The target is a bacterial sulfurtransferase.

Target sequence: MDVIETDAEGYLRDLSQWSRDVAKRIARDAGVTLGPDHWRLIGVVRDFYGETGVSPAMRPLVKLARERLGDEFGSSIALMRLFPGNPAKLVAKVGGLPRPTNCL

Starting minibinder sequence: SILERVVLRVLREAERQGVFAAEVVERMLRWVRRFFRRQGRLFDPRDQLRIILLNAKTVHAEYVRRHGLPPELVDRDVRRFQDATLREMRRQ

Here is the predicted structure of the unmutated complex.
């Protein structure tokens, strides 16, 4: 049994330990079963992080989802159906990325 | 874009003034140009600047840590960069 260390909010402590199986465990703990559309959004966010070093907050996330995945993903409601509550935080957590920040 | 031009100018000036080390500025210049070429055009200037500042903090914090410099310089120097960028934007 792999020991995956997370912080108190459920984010990975070591981001290099991320895998699809780790993502499924984190999502399950949050009450989410990962389907194809979840994986598409996770991929978008992980690609954005890989290029920028930033996990997108909600406004950038909606724009990214619309641009990369199509208009059906381009709203807060659509994203909340995939990742309830705070989609930006939950998709980053499930995707093994740092929590989005609002430093400005 | 105007913001890209301003940020590039402010970064070069920060190097001349010694606010950021040459290594930090070089990494940030490459990152900023790539950002505006790829992902950045999807966002308005406020979100663009916010993302740029987060990257600047990451790059500068790595340099400060590696060279044993005081950690409080990170926020101070990034804030100076932010302020200089905003001042220059107002002049446009």
């Amino acid at each position: 049994m792999d020991v995956i260390e997370t912080d108190a909010e459920g984010y990975l402590r070591d981001l290099s330990q991320w895998s699809r199986d780790v993502a499924k465990r984190i999502a399950r703990d949050a009450g989410v079963t990962l389907g194809p559309d979840h994986w598409r959004l996770i991929g978008v966010v992980r690609d954005f992080y890989g290029e920028t070093g930033v996990s997108p907050a909600m406004r950038p996330l909606v724009k990214l989802a619309r641009e990369r995945l199509g208009d059906e993903f381009g709203s807060s409601i659509a994203l909340m159906r995939l990742f309830p509550g705070n989609p930006a935080k939950l998709v980053a957590k499930v995707g093994g990325l740092p929590r989005p920040t609002n430093c400005l | 874009s105007i913001l890209e031009r301003v940020v590039l100018r402010v970064l070069r000036e920060a190097e001349r003034q010694g606010v950021f080390a040459a290594e930090v500025v070089e990494r940030m210049l490459r990152w900023v140009r790539r950002f505006f070429r790829r992902q950045g055009r999807l966002f308005d200037p406020r979100d663009q600047l916010r993302i740029i500042l987060l990257n600047a903090k990451t790059v500068h914090a790595e340099y400060v840590r590696r060279h044993g410099l005081p950690p409080e310089l990170v926020d101070r120097d990034v804030r100076r960069f932010q302020d200089a960028t905003l001042r220059e934007m107002r002049r446009q």

All structures and effects of sequence changes described here come from computational prediction, and none has been measured.

The first round assesses the binder's Gln39 to Asn variant, which is predicted to bind about as strongly as the starting design. Gln39, on helix 2, lies against the target's Phe48, Glu51 and Thr52 and hydrogen bonds to its Arg68. The shorter Asn keeps Phe48 and Arg68 and trades the remaining packing for a hydrogen bond to Glu51. Gains and losses nearby seem to cancel, and Gln39 stays.

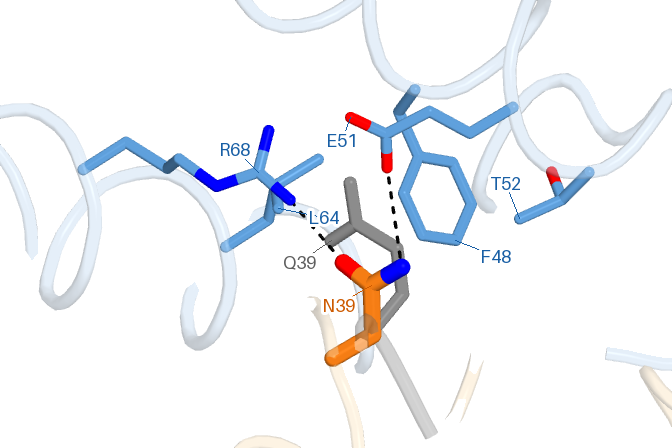
Binder Gln39 to Asn, with the old side chain in gray, the new one in orange, and target residues Phe48, Glu51, Thr52, Leu64 and Arg68 in blue. Here and below, any dashes link polar atoms that lie close in one sampled model; the discussion ignores those that don't recur across predictions.

Where Asp47 to Trp is made on binder helix 3, the predicted affinity slips. Asp47 forms a salt bridge with the target's Arg59, whereas the Trp variant cannot be placed reliably on the target. Exchanging a charge partner for a bulky neutral ring is the likely cost, so Asp47 is kept.

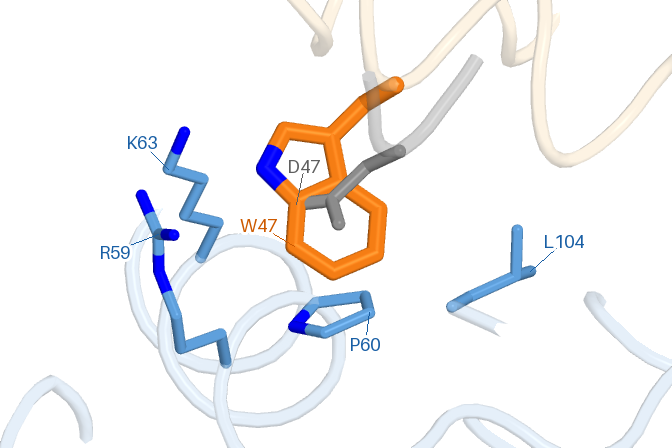
Binder Asp47 to Trp, with target residues Arg59, Pro60, Lys63 and Leu104.

The bottom line on Asn55 to Gln, also on binder helix 3, is poorer predicted binding. Asn55 only grazes the target's Thr52, and the variant has no dependable docked position. So faint a contact does little to explain the loss, and the starting design stands.

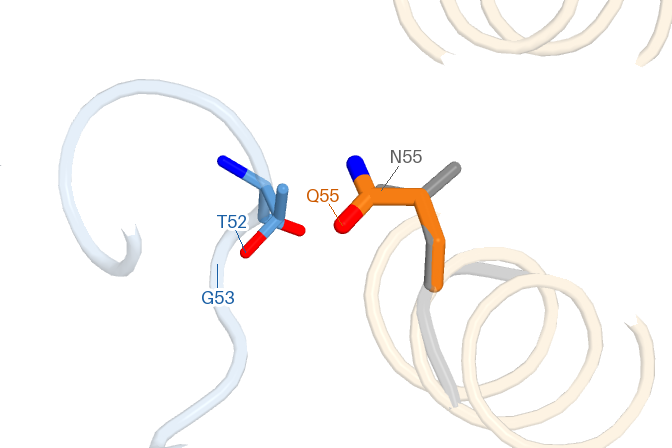
Binder Asn55 to Gln, with the variant laid onto the earlier design's pose, beside target Thr52 and Gly53.

The Arg50 to Asp substitution on binder helix 3 greatly boosts predicted affinity for the target. Arg50 brushes Asn102 and Leu104 at the end of the target chain, and Asp50 makes no persistent contact of its own. The differences lie around it: binder Leu53 moves from target Leu104 to Cys103, binder Lys57 hydrogen bonds to the Cys103 backbone, and binder Arg79 settles against Leu104, while binder Phe35 leaves target Thr52. Replacing a long cation with a short acid may let the target's tail sit more comfortably. This becomes the best design so far.

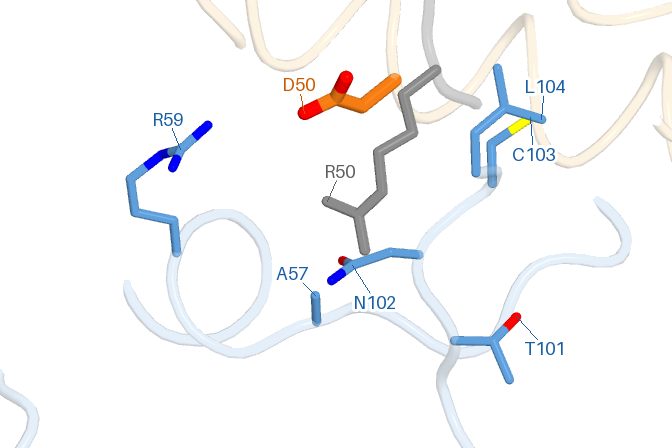
Binder Arg50 to Asp, with target Ala57, Arg59 and the stretch from Thr101 to Leu104.

Assessed next is the binder's Gln39 to Arg variant, which is expected to bind far less strongly than the best design so far. Gln39 offers packing against the target's Phe48, Glu51 and Thr52 and a hydrogen bond to its Arg68, but with Arg no convincing complex emerges. A positive charge so near Arg68 is plausibly repelled, even with Glu51 at hand. The substitution is dropped.

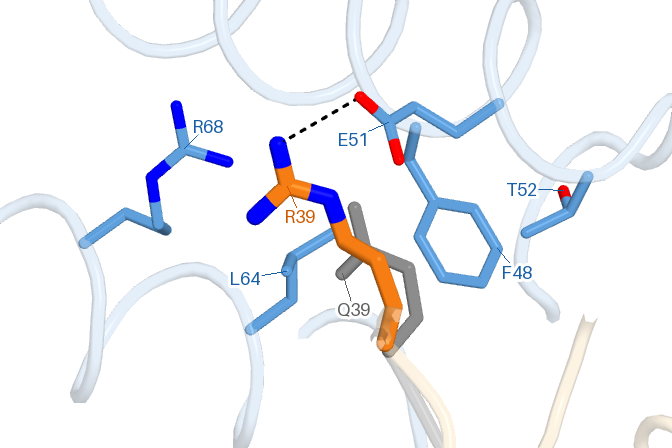
Binder Gln39 to Arg, among target Phe48, Glu51, Thr52, Leu64 and Arg68.

With Asp75 to Ser on binder helix 4, the modelled affinity falls steeply. Asp75 rests against the target's Leu104, and the Ser variant's placement is uncertain. Either the lost contact or the lost negative charge could matter, and this round cannot separate them. Asp75 remains.

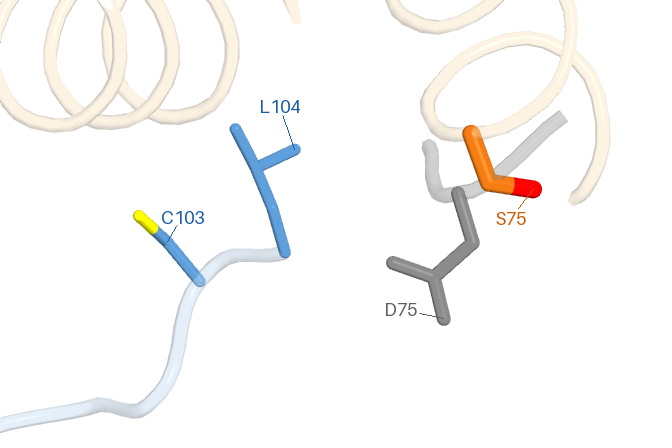
Binder Asp75 to Ser, near target Cys103 and Leu104.

For Asp44 to Gln, in the binder loop between helices 2 and 3, the verdict is much poorer predicted binding. Asp44, which pairs with the target's Arg59 in the starting design, forms a salt bridge with its Lys63 in the best design so far. The Gln variant finds no well-defined binding mode, probably because a neutral amide cannot complement this basic patch. The acid is retained.

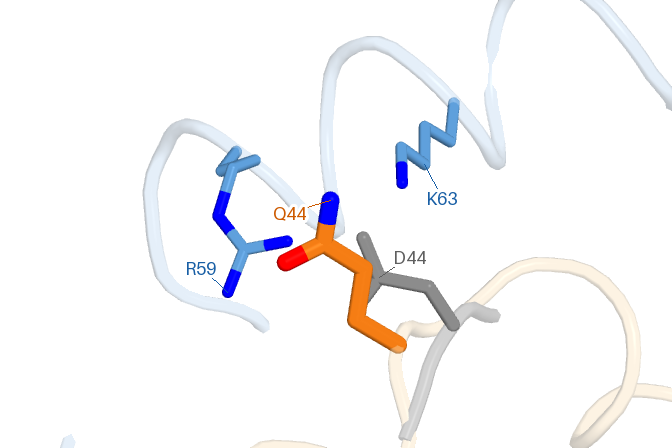
Binder Asp44 to Gln, with target Arg59 and Lys63.

The Arg79 to Trp substitution on binder helix 4 compromises predicted affinity. Trp leans on the target's Leu104 just as Arg does, but the hydrogen bond from binder Lys57 to the target's Cys103 backbone disappears. The ring appears to unsettle the tail without finding a new partner, and Arg79 stays.

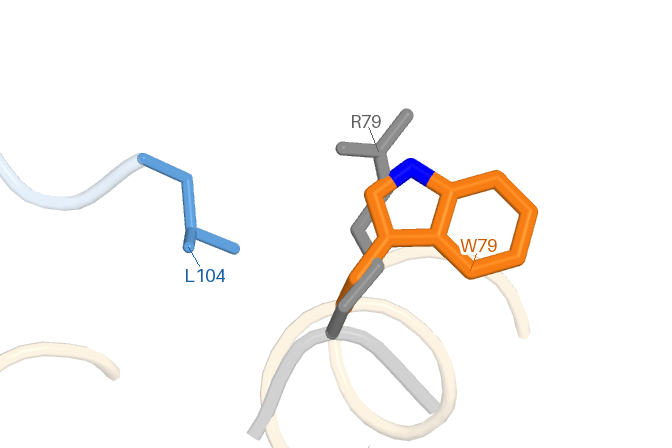
Binder Arg79 to Trp, beside target Leu104.

When the Leu42 to Tyr variant on binder helix 2 is assessed, it is predicted to bind far more weakly than the best design so far. Leu42 sits against Glu67 on a target helix, and with Tyr there is no trustworthy arrangement of the two chains. The longer, rigid phenol may simply not fit against that helix. Leu42 is kept.

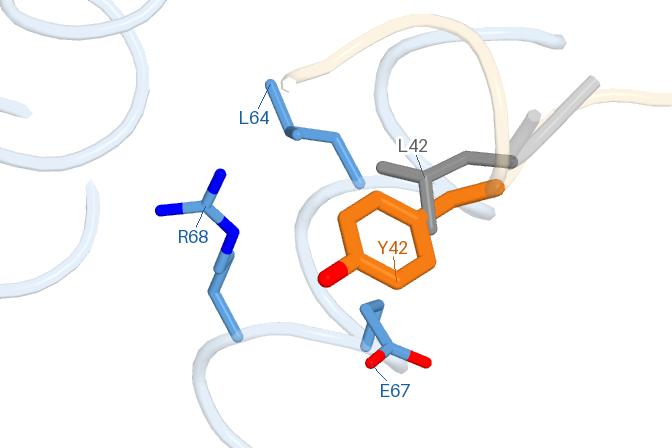
Binder Leu42 to Tyr, with target Leu64, Glu67 and Arg68.

Where Arg46 to Glu is made on binder helix 3, the computed affinity drops. Arg46 lies close to the like-charged Arg59 of the target, and Glu turns that apparent repulsion into a salt bridge. The contacts therefore do not explain the result, a reminder that an attractive pair on paper need not improve the whole complex. Arg46 remains.

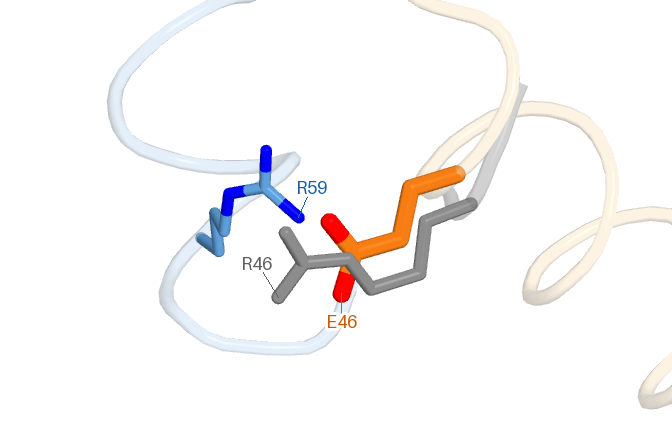
Binder Arg46 to Glu, beside target Arg59.

The binder's Asn55 to Gln comes up again, now alongside Asp50, and the upshot is much poorer predicted binding. Asn55 skims the target's Thr52 and Val54, and Gln adds only a glancing approach to its Gly53. Meanwhile binder Phe43 loses target Leu64, and binder Lys57 loses its bond to the target's Cys103 backbone. Since Gln fares worse in both backgrounds, its extra methylene may nudge the binder out of position. It is not carried forward.

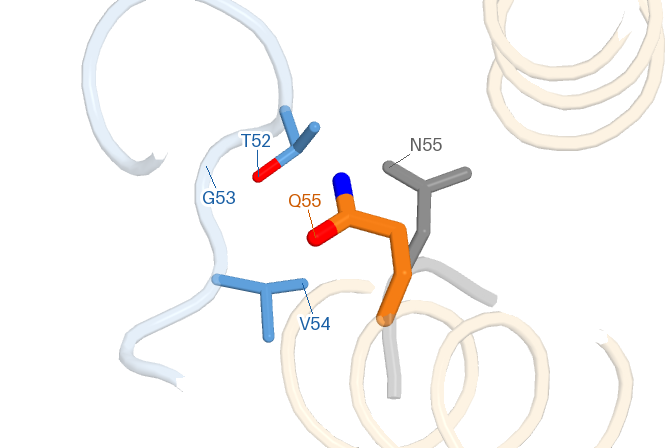
Binder Asn55 to Gln, with target Thr52, Gly53 and Val54.

The Phe43 to Ile substitution, in the loop after binder helix 2, severely compromises predicted affinity. Phe43 nestles among the target's Phe48, Pro60, Lys63 and Leu64, while the Ile variant does not dock with any certainty. Ile is also hydrophobic, so this site seems to depend on the shape and reach of the phenyl ring. Phe43 stays.

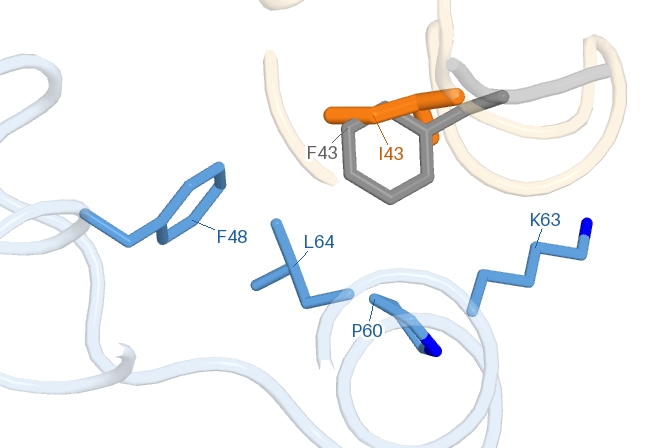
Binder Phe43 to Ile, with the variant laid onto the earlier design's pose, among target Phe48, Pro60, Lys63 and Leu64.

The next round assesses the binder's Gln39 to Phe variant, which is predicted to bind far more strongly than the best design so far. Phe covers the same target residues, Phe48, Glu51 and Thr52, and gives up the hydrogen bond to Arg68. Farther away, binder Val78 comes to rest on target Leu104. With Asn making little difference and Arg doing harm, the site appears to tolerate a neutral amide but prefer a broad nonpolar face. Phe39 joins Asp50 in the best design so far.

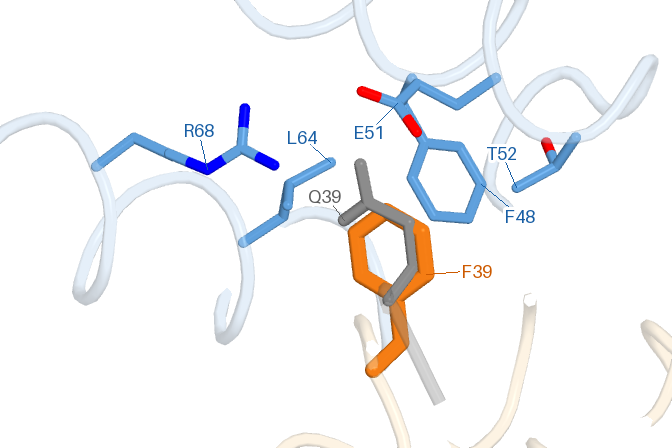
Binder Gln39 to Phe, among target Phe48, Glu51, Thr52, Leu64 and Arg68.

With Phe43 to Trp in the binder loop, the expected affinity plunges. Phe43 here contacts the target's Phe48, Pro60 and Lys63, and the Trp variant yields no reliable bound structure. Together with the Ile result, this suggests a closely fitted site that suits neither a smaller branched group nor a larger ring. Phe43 is again retained.

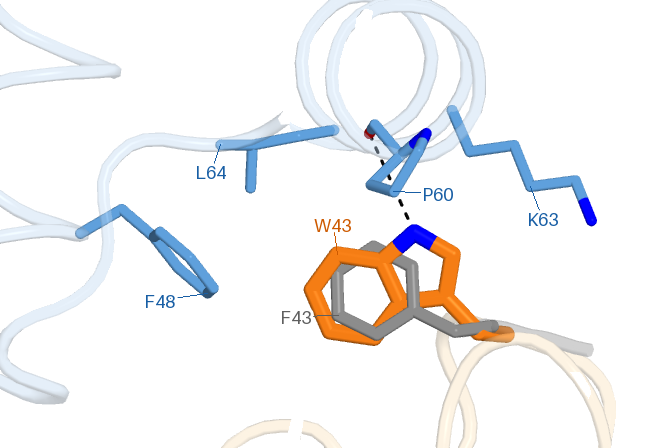
Binder Phe43 to Trp, among target Phe48, Pro60, Lys63 and Leu64.

The bottom line on Trp31 to Ser, on binder helix 2, is far poorer predicted binding. Trp31 lies over the target's Thr52 and hydrogen bonds to its backbone, whereas Ser scarcely reaches the neighbouring Glu51. Other contacts shift too: binder Phe39 gains target Leu64, but binder Asp47, Ile51 and Lys57 lose target Pro60, Val54 and Cys103, respectively, and binder Arg38 nears the target's like-charged Arg68. The indole probably helps set the orientation of the whole binder, and it is kept.

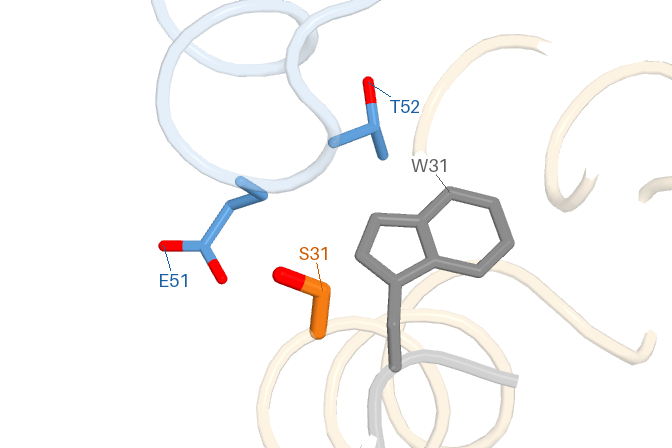
Binder Trp31 to Ser, with target Glu51 and Thr52.

The Asp75 to Glu substitution on binder helix 4 leaves predicted affinity about the same. Glu makes only marginal contact with the target's Leu104, against which Asp packs. Given the heavy loss with Ser, the negative charge seems to matter more than that packing, although no charged partner on the target is evident. With no clear gain, Asp75 stays.

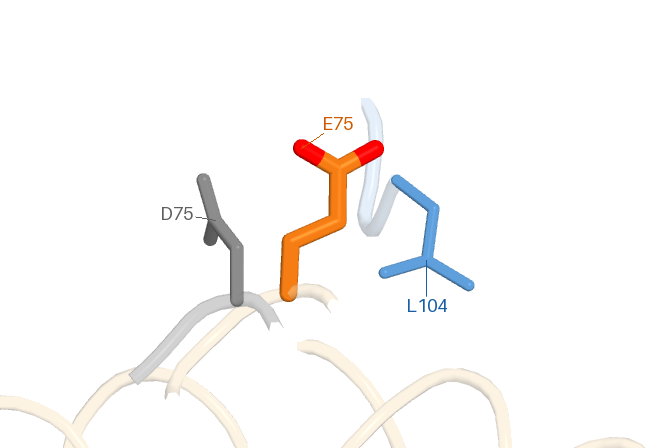
Binder Asp75 to Glu, beside target Leu104.

Assessed in its turn, the Leu54 to Gln variant on binder helix 3 is predicted to bind more strongly than the best design so far. Leu54 touches the target's Val54, Thr101 and Cys103. Gln keeps the Val54 contact and hydrogen bonds to both the backbone and side chain of Thr101. Binder Asp50 now bonds to the backbone of target Cys103 and Leu104, and binder Leu49 meets Leu104, while binder Lys57, Asp75 and Val78 let go of the tail. An amide likely suits this loop because it can satisfy exposed polar groups that Leu can only cover. Gln54 is carried forward.

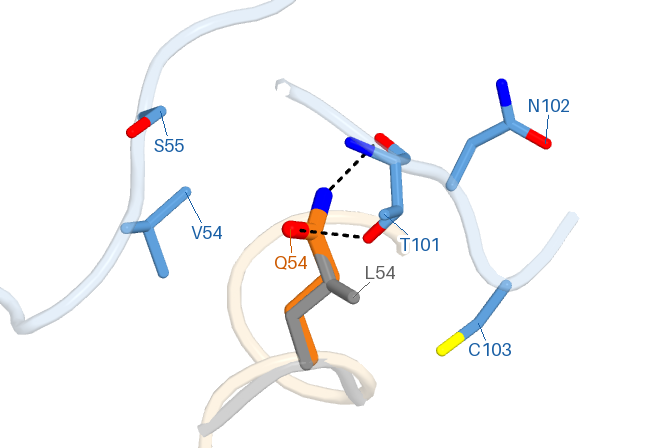
Binder Leu54 to Gln, with target Val54, Ser55, Thr101, Asn102 and Cys103.

The best design overall combines Arg50 to Asp, Gln39 to Phe and Leu54 to Gln. Its interface is confidently modelled, and it is predicted to bind far better than the starting design.

Final sequence: SILERVVLRVLREAERQGVFAAEVVERMLRWVRRFFRRFGRLFDPRDQLDIILQNAKTVHAEYVRRHGLPPELVDRDVRRFQDATLREMRRQ

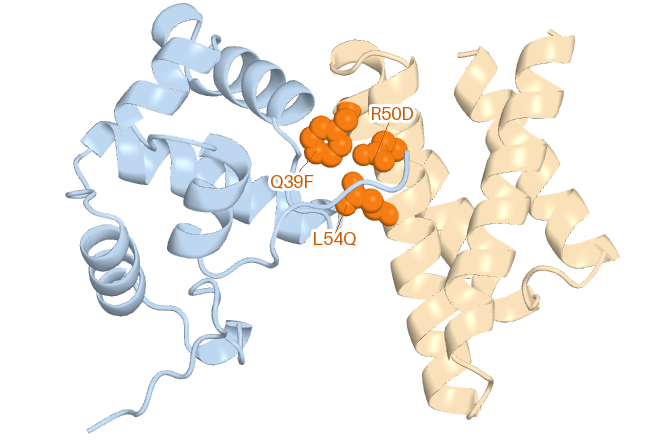
The whole final complex, with the target in pale blue, the binder in pale orange, and side chains that differ from the start as orange spheres.

The predictions favor a binder that presents well-fitted nonpolar side chains to the target's helices. That means Phe at binder position 43 for the site formed by target Phe48, Pro60, Lys63 and Leu64, Phe at 39 over target Phe48, Glu51 and Thr52, Leu at 42 against target Leu64 and Glu67, and Trp at 31 to cover target Thr52 and bond to its backbone. They also favor acids at binder positions 44 and 47, near the target's Arg59 and Lys63, and at 75, although of these only Asp47 holds a salt bridge to the target in the final model. Along the target's tail, from Thr101 to Leu104, the preference is for hydrogen-bonding side chains, the binder's Asp50 and Gln54, flanked by its Leu49 and Leu53.

On the binder, the predictions argue against Arg at 39 or 50, aromatic bulk at 42, 47 or 79, Ile or Trp at 43, a small side chain at 31, a longer amide at 55, and neutral replacements for the acids. They also disfavor Glu at 46, despite the salt bridge it offers to the target's Arg59.